The starting design is a 94-residue helical minibinder that lays its second and third helices against Integration host factor subunit alpha. All structures and binding outcomes described here come from computation, and none has been measured.

Target sequence: MSEKTLTRMDLSEAVFREVGLSRNESAQLVETVLQHMSDALVRGETVKISSFGTFSVRDKTSRMGRNPKTGEEVPISPRRVLSFRPSHLMKDRVAERNAK

Starting design: MSEYIKKFYANRKKFSKLWKGATDEQKKGYGATYILSLLLNFLEYLREMREKGDHSKKAREEAEKYRELVKNEFRKNMKKLKELEEKEAEEKKQ

This is the structural model for those sequences.
Amino acid sequence: MSEKTLTRMDLSEAVFREVGLSRNESAQLVETVLQHMSDALVRGETVKISSFGTFSVRDKTSRMGRNPKTGEEVPISPRRVLSFRPSHLMKDRVAERNAK
Amino acid sequence: MSEYIKKFYANRKKFSKLWKGATDEQKKGYGATYILSLLLNFLEYLREMREKGDHSKKAREEAEKYRELVKNEFRKNMKKLKELEEKEAEEKKQ
């Protein structure tokens, strides 16, 4: 078996199987949660999920950057940067798997 | 009653207070993250029960009760979020 990539469909199936909502309810739950999280991040708001992690948005101001491969200076437009900081519980669970 | 079910009721009460004081925009985010927290807490419970290997009748009854509580809370809060989406969509048509 090749590597697995977790998808929206896999999340919906897990909700259906583990929680027991209908397949339609499970799919709608996943879509709705992701949509509202996305909308909040687009507005620049922080999304914190207990025991999982925090998504944040930071504003970057315009400045001159440098292409690391060519050495050329290029302008860097202002932009917003999305970041994710895992919770300590998440970090510990990932590290624990490697230690076993 | 297990500590997980006690925590469920405590979290529901905390969320209810948060919801009452929130703007419509905050409610969308708070509702989504609350729903995720419900799911994550329930899945963690199931994982711990699997690791313990507890097959007792009491453990099965607790799991069934907790699952029903989580299902009902999902349905209630999905309805609330849908109502907010419909309200916002109606306002955009103006």

From binder helix 2, Ile35, Leu36, Leu39 and Phe42 cover a nonpolar surface formed by target Val15, Val19, Leu29, Val33 and Ile49. Helix 3 adds Phe74 and Met78, while its Arg67 hydrogen-bonds to the backbone of target Glu18. Each mutant is compared with the parent sequence, meaning the best design so far.

## Mutant 1: E25Q, R67K, K71S, L81N

With E25Q, R67K, K71S and L81N, computed binding goes down. No reliable pose emerges, so only the old contacts offer clues. Binder Arg67 holds the backbone of target Glu18, and binder Lys71 lies along target Val19, Gly20 and Leu21. Lysine may not reproduce that bond, and serine has little reach, but neither swap is isolated.

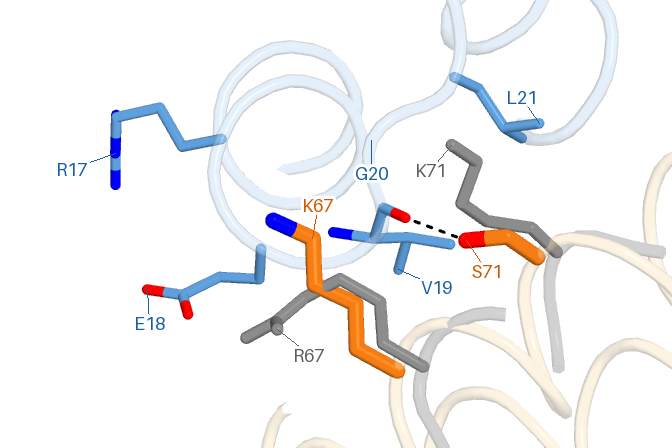
R67K and K71S beside target Arg17 through Leu21, with old side chains gray, new ones orange and target residues blue. These views use one predicted model apiece and draw its polar contacts as dashes; a bond that most other predictions lack is treated as absent in the text.

## Mutant 2: K28N, A32K, K71M, F74A

Together, K28N, A32K, K71M and F74A are predicted to destabilize the complex greatly. The mutant cannot be placed with confidence. Alanine removes the binder ring that covers target Val19, Leu21 and Leu29, while binder Lys32 puts a long, charged chain near target Val33. Either could contribute.

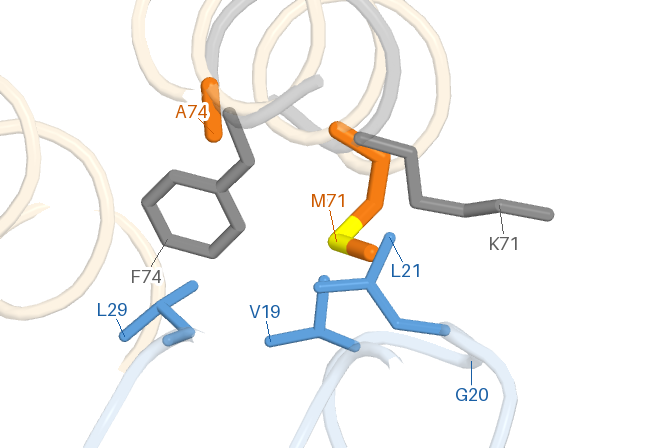
K71M and F74A overlaid on the parent's pose, with target Val19, Gly20, Leu21 and Leu29.

## Mutant 3: E25D

E25D leaves computed binding about the same, and the parent sequence stays. Binder Glu25 forms a salt bridge with target Arg43. The shorter aspartate loses it, but keeps touching that residue and gains a backbone hydrogen bond. The salt bridge therefore looks replaceable.

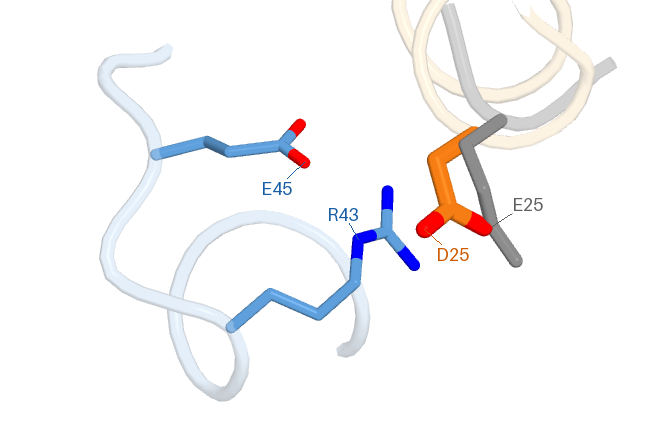
E25D beside target Arg43 and Glu45.

## Mutant 4: E25I, L39I

Predicted stability is essentially unchanged by E25I and L39I, so neither is kept. Binder Ile25 rests against target Arg43 without a charge pair. Binder Ile39 meets target Val19 and Leu29 in place of Val15. Elsewhere, binder Ile35 loses target Leu29 and Val33, while binder Phe74 gains target Glu25. The contacts seem to be redistributed without net benefit.

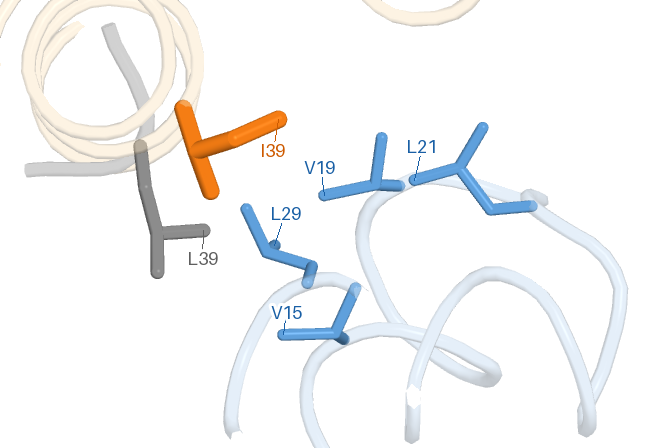
L39I among target Val15, Val19, Leu21 and Leu29.

## Mutant 5: W19Y, E25Q, T33A, L81I

With W19Y, E25Q, T33A and L81I, computed binding goes up, and all four enter the parent sequence. Binder Leu81 only grazes target Thr32 and His36, whereas isoleucine, which branches closer to the backbone, settles against both. Binder Gln25 stays on target Arg43, binder Ala33 makes only glancing contact, and binder Tyr19 has no lasting partner. The fit at position 81 is a plausible cause, though the credit cannot be divided.

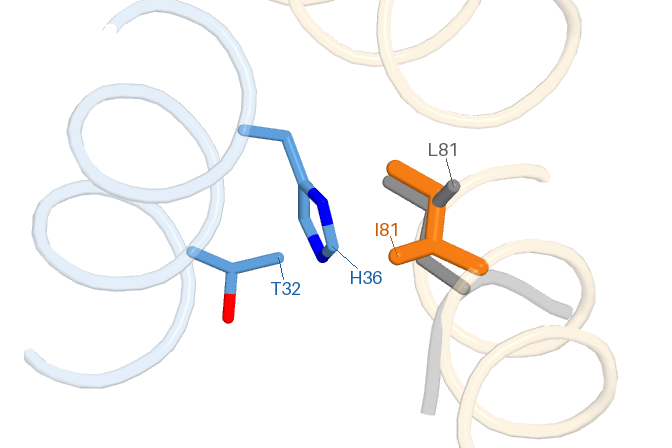
L81I beside target Thr32 and His36.

## Mutant 6: Q25Y, I35V, R67Y, M78A

Combining Q25Y, I35V, R67Y and M78A sends computed binding sharply down. There is no dependable pose to inspect. In the parent, binder Ile35 touches target Leu29 and Val33, and binder Met78 spans target Gln28, Leu29 and Thr32. Shortening both probably thins the nonpolar core, while tyrosine is unlikely to reproduce arginine's bond to target Glu18.

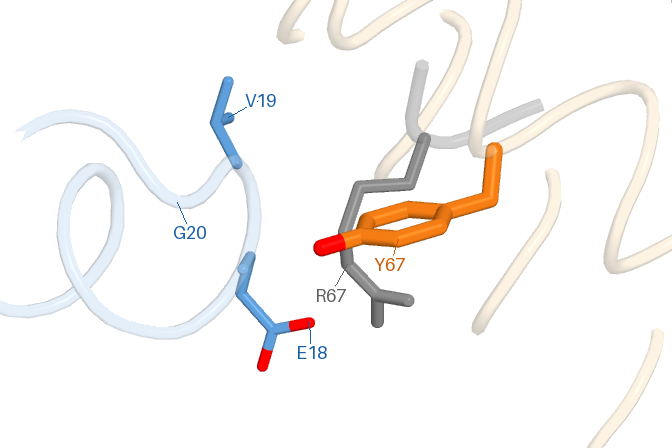
R67Y beside target Glu18, Val19 and Gly20.

## Mutant 7: I35L

On its own, I35L is predicted to destabilize the complex. Binder Ile35 reaches target Leu29 and Val33, but leucine keeps only the first. These side chains have the same size and similar hydrophobicity, so the position of the branch appears to matter.

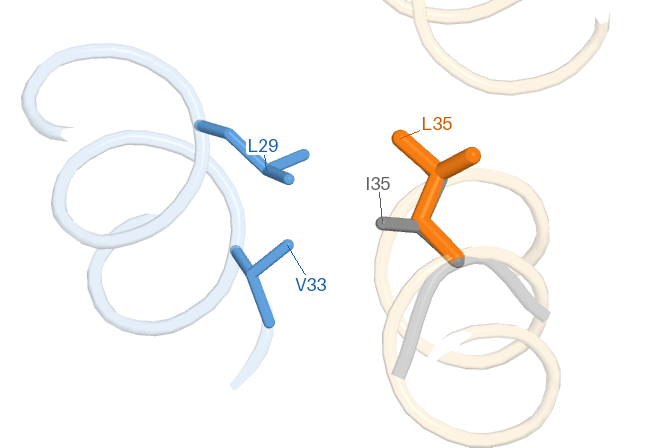
I35L beside target Leu29 and Val33.

## Mutant 8: R50Y, R67V, K71E, M78A

After R50Y, R67V, K71E and M78A, computed binding falls steeply. The pose is uncertain. Target Glu18 loses its parent partners Arg50, which makes a salt bridge, and Arg67, which bonds to its backbone. Binder Glu71 adds negative charge nearby, and binder Ala78 offers little surface to target Leu29. The penalties may well accumulate.

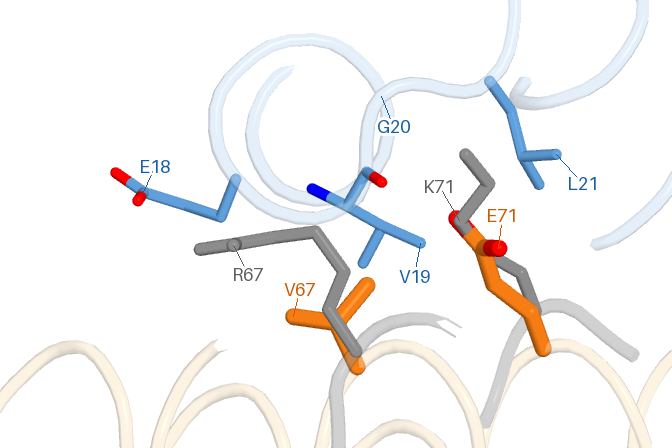
K71E and R67V with target Glu18 through Leu21.

## Mutant 9: L36F, K82R

L36F and K82R are predicted to stabilize the complex, and both are carried forward. In the parent, binder Leu36 touches target Met37 and Ile49; the broader phenylalanine also reaches target Val33 and Phe52. Binder Lys82 has no steady partner, whereas arginine's guanidinium group offers more donors, and Arg82 hydrogen-bonds to target Gln28 and Thr32. Either swap, or both, could explain the gain.

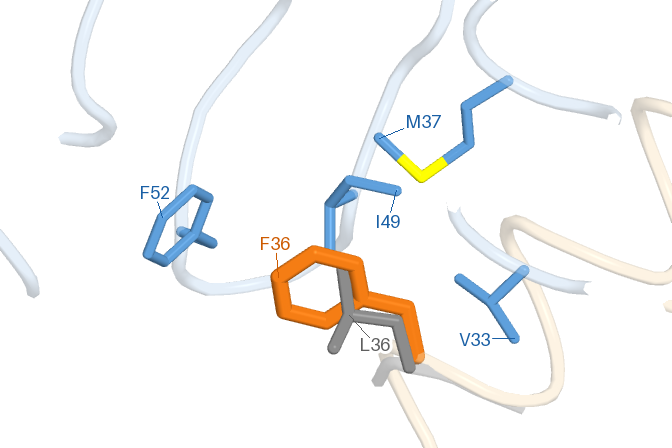
L36F among target Val33, Met37, Ile49 and Phe52.

## Mutant 10: K28H

The single swap K28H drives computed binding far down. Histidine keeps lysine's contact with target His36 and adds a hydrogen bond to it, and binder Gln25 gains a backbone bond to target Arg43. Only the bond from binder Arg82 to target Thr32 disappears. These contacts do not explain so large a drop.

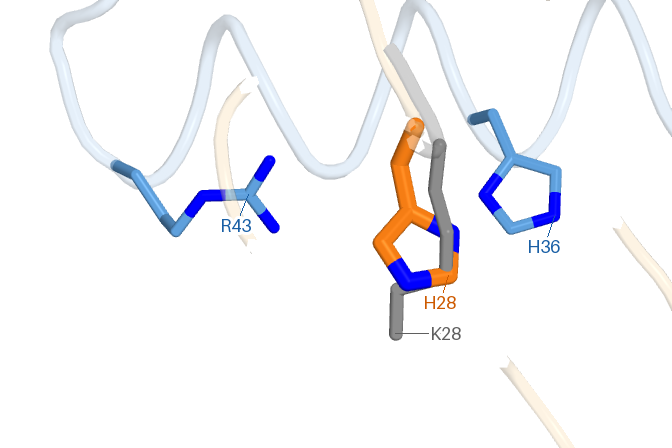
K28H with target His36 and Arg43.

## Mutant 11: A32F, F36L, L40F, L46I

A32F, F36L, L40F and L46I bring a large predicted destabilization. No trustworthy placement is found. Binder Ala32 and Leu40 already touch target Val33 and Phe52, respectively, so rings there may be too bulky. The mutant also gives up the binder's Phe36 ring and reshapes its Leu46 beside target Glu18.

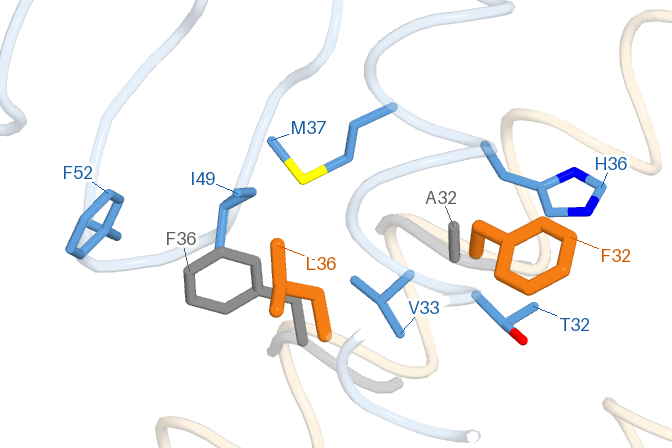
F36L and A32F with target Thr32, Val33, His36, Met37, Ile49 and Phe52.

## Mutant 12: R67E

With R67E alone, computed binding goes down sharply. Binder Arg67 bonds to the backbone of target Glu18 and leans on target Val19; glutamate sustains neither contact. It cannot donate a hydrogen bond to a backbone carbonyl, and the acidic target side chain probably repels it. This also makes the loss of Arg67 a likely contributor in mutants 1, 6 and 8.

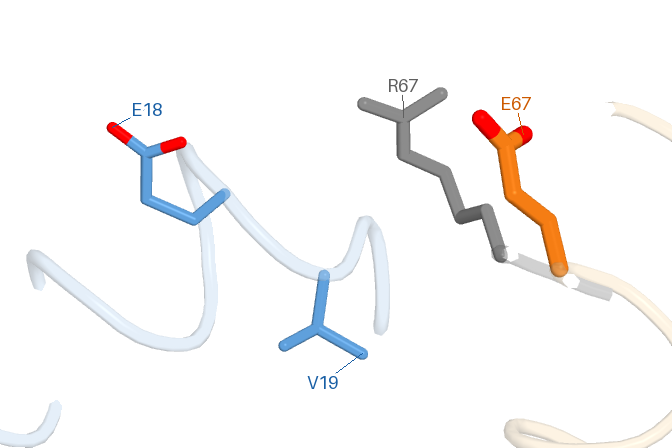
R67E beside target Glu18 and Val19.

## Mutant 13: V70F, E85Q

Pairing V70F with E85Q is predicted to destabilize the complex severely. Binder Phe70 covers target Val19 and Leu21, where valine hardly reaches, but binder Gln85 loses glutamate's hydrogen bond to target His36. Other contacts shift both ways: binder Leu39 gains target Leu29, for example, while binder Ala32 and Ile35 leave target Val33. The ring may lever the helices out of position, or the lost bond may be costly.

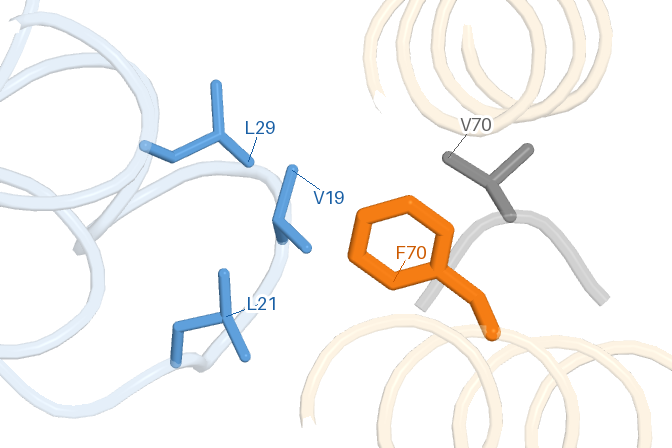
V70F among target Val19, Leu21 and Leu29.

## Mutant 14: Q25W, R82N

Q25W and R82N lower computed binding by a wide margin. Binder Trp25 only brushes target Arg43, and binder Asn82, much shorter than arginine, loses the hydrogen bonds to target Gln28 and Thr32. Binder Phe74 also leaves target Val19, and binder Met78 leaves target Leu29, suggesting that changes at the rim can loosen the center.

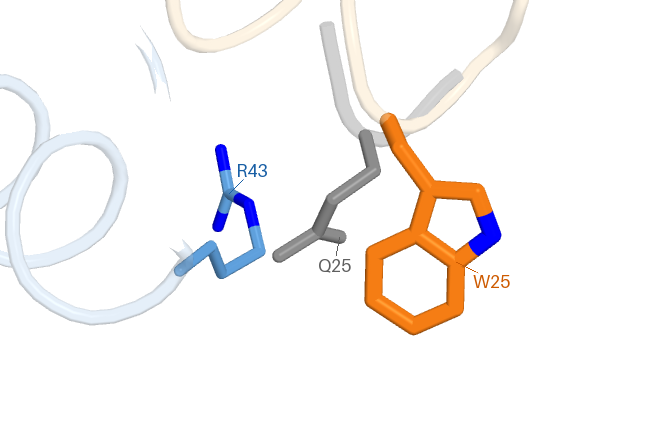
Q25W beside target Arg43.

## Mutant 15: F36R, R75F

Under F36R and R75F, the modelled complex is far less stable. Its pose is unresolved. Binder Arg36 would bring charge into the nonpolar patch around target Met37 and Ile49, where shedding water is expensive. Binder Phe75 cannot keep arginine's salt bridge with target Glu25. Both look like chemical mismatches.

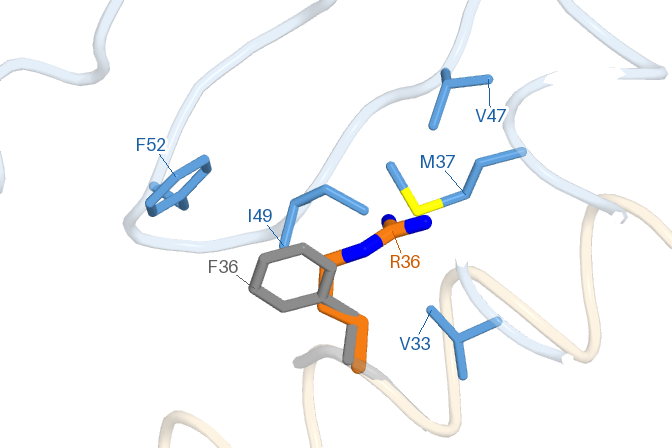
F36R overlaid on the parent's pose, with target Val33, Met37, Val47, Ile49 and Phe52.

## Mutant 16: F74M

F74M raises computed binding and joins the parent sequence. Methionine keeps the ring's contacts with target Val19 and Leu29 but loses target Leu21, and binder Arg82 loses its bond to target Thr32. The contacts alone do not account for the gain. A flexible nonpolar chain may simply fit here with less strain than a rigid ring.

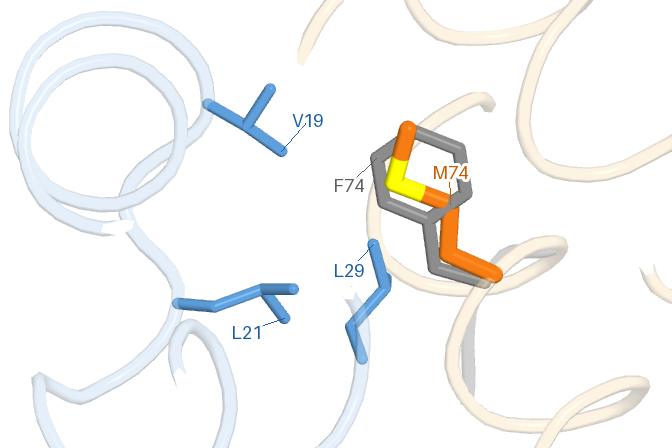
F74M among target Val19, Leu21 and Leu29.

## Mutant 17: G31A

G31A makes no appreciable difference to computed binding and is not kept. Neither residue at binder position 31 has a lasting contact with the target. Alanine generally favors a helix more than glycine does, but no benefit shows here.

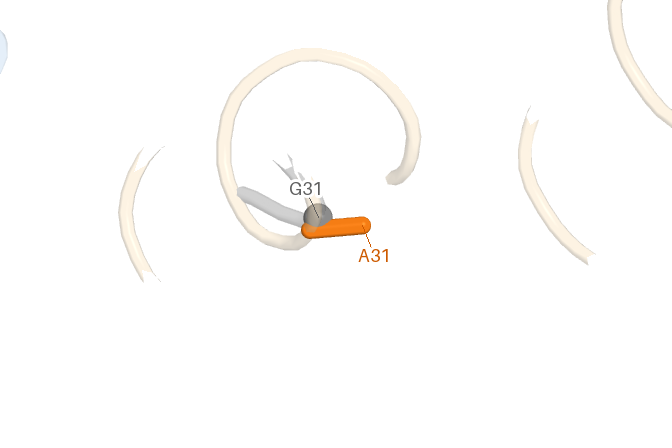
G31A, with no target residue near enough to draw.

## Mutant 18: K28L, Y30K

With K28L and Y30K, computed binding goes up, and both pass into the parent sequence. Binder Leu28 lies against target His36 as lysine does, while binder position 30 stays out of steady contact. Binder Arg82 regains its bond to target Thr32, although binder Phe36, Met78 and Ile81 lose target Phe52, Gln28 and Thr32, respectively. Leucine may offer the histidine ring a better nonpolar surface, but an indirect effect of Y30K remains possible.

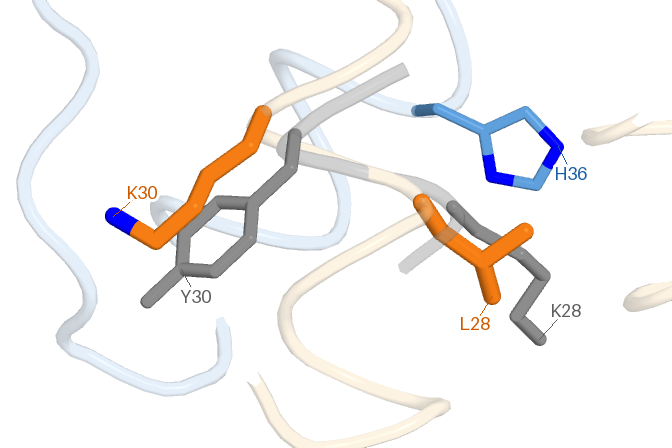
K28L and Y30K with target His36.

## Mutant 19: R50K

After R50K, computed binding holds roughly level, and the parent sequence stays. Binder Arg50 forms a salt bridge with target Glu18 that lysine does not maintain. That pairing apparently adds little, as is common where water competes for the charges.

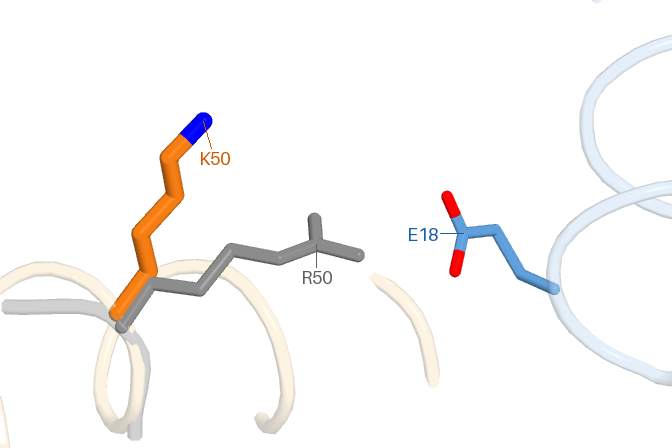
R50K beside target Glu18.

## The final design

The best design is mutant 18, which carries W19Y, E25Q, K28L, Y30K, T33A, L36F, F74M, L81I and K82R. Its computed binding is far above that of the starting design, and its interface is predicted with confidence.

Final sequence: MSEYIKKFYANRKKFSKLYKGATDQQKLGKGAAYIFSLLLNFLEYLREMREKGDHSKKAREEAEKYRELVKNEMRKNMKKIRELEEKEAEEKKQ

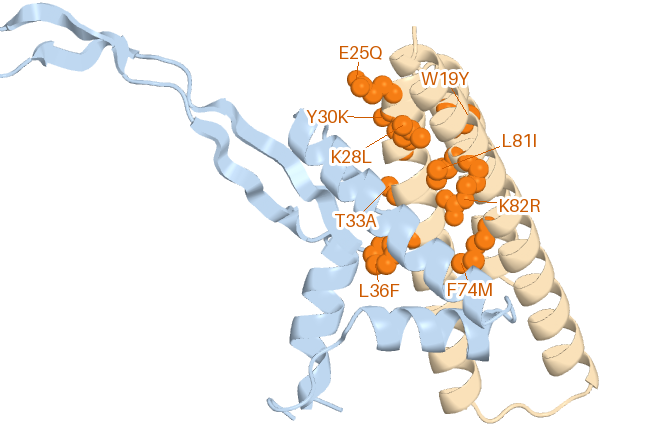
The final complex, with the target pale blue, the binder pale orange and side chains that differ from the start as orange spheres.

## What this target wants

The predictions favor a carefully shaped nonpolar core. On the binder, that means isoleucine at 35 against target Leu29 and Val33, and methionine at 74 against target Val19 and Leu29, both supported by single swaps. Binder Phe36 on target Val33, Met37 and Ile49, binder Met78 on target Leu29 and Thr32, and binder Leu28 on target His36 also look favorable, though their support comes from combined swaps.

Around that core, the predictions favor binder Arg67 for the backbone of target Glu18. Less directly, they support binder Arg82 for target Gln28 and Thr32, binder Arg75 for target Glu25, and binder Glu85 for target His36. The salt bridges from binder positions 25 and 50 appear dispensable.

The clearest binder choices to avoid are glutamate at 67, histidine at 28 and leucine at 35. Mutants with charge at 36, alanine at 74 or 78, or bulk at 32 or 70 also lose much computed binding, always alongside other swaps. Here, side chains that match the local shape and chemistry appear to matter more than added contacts.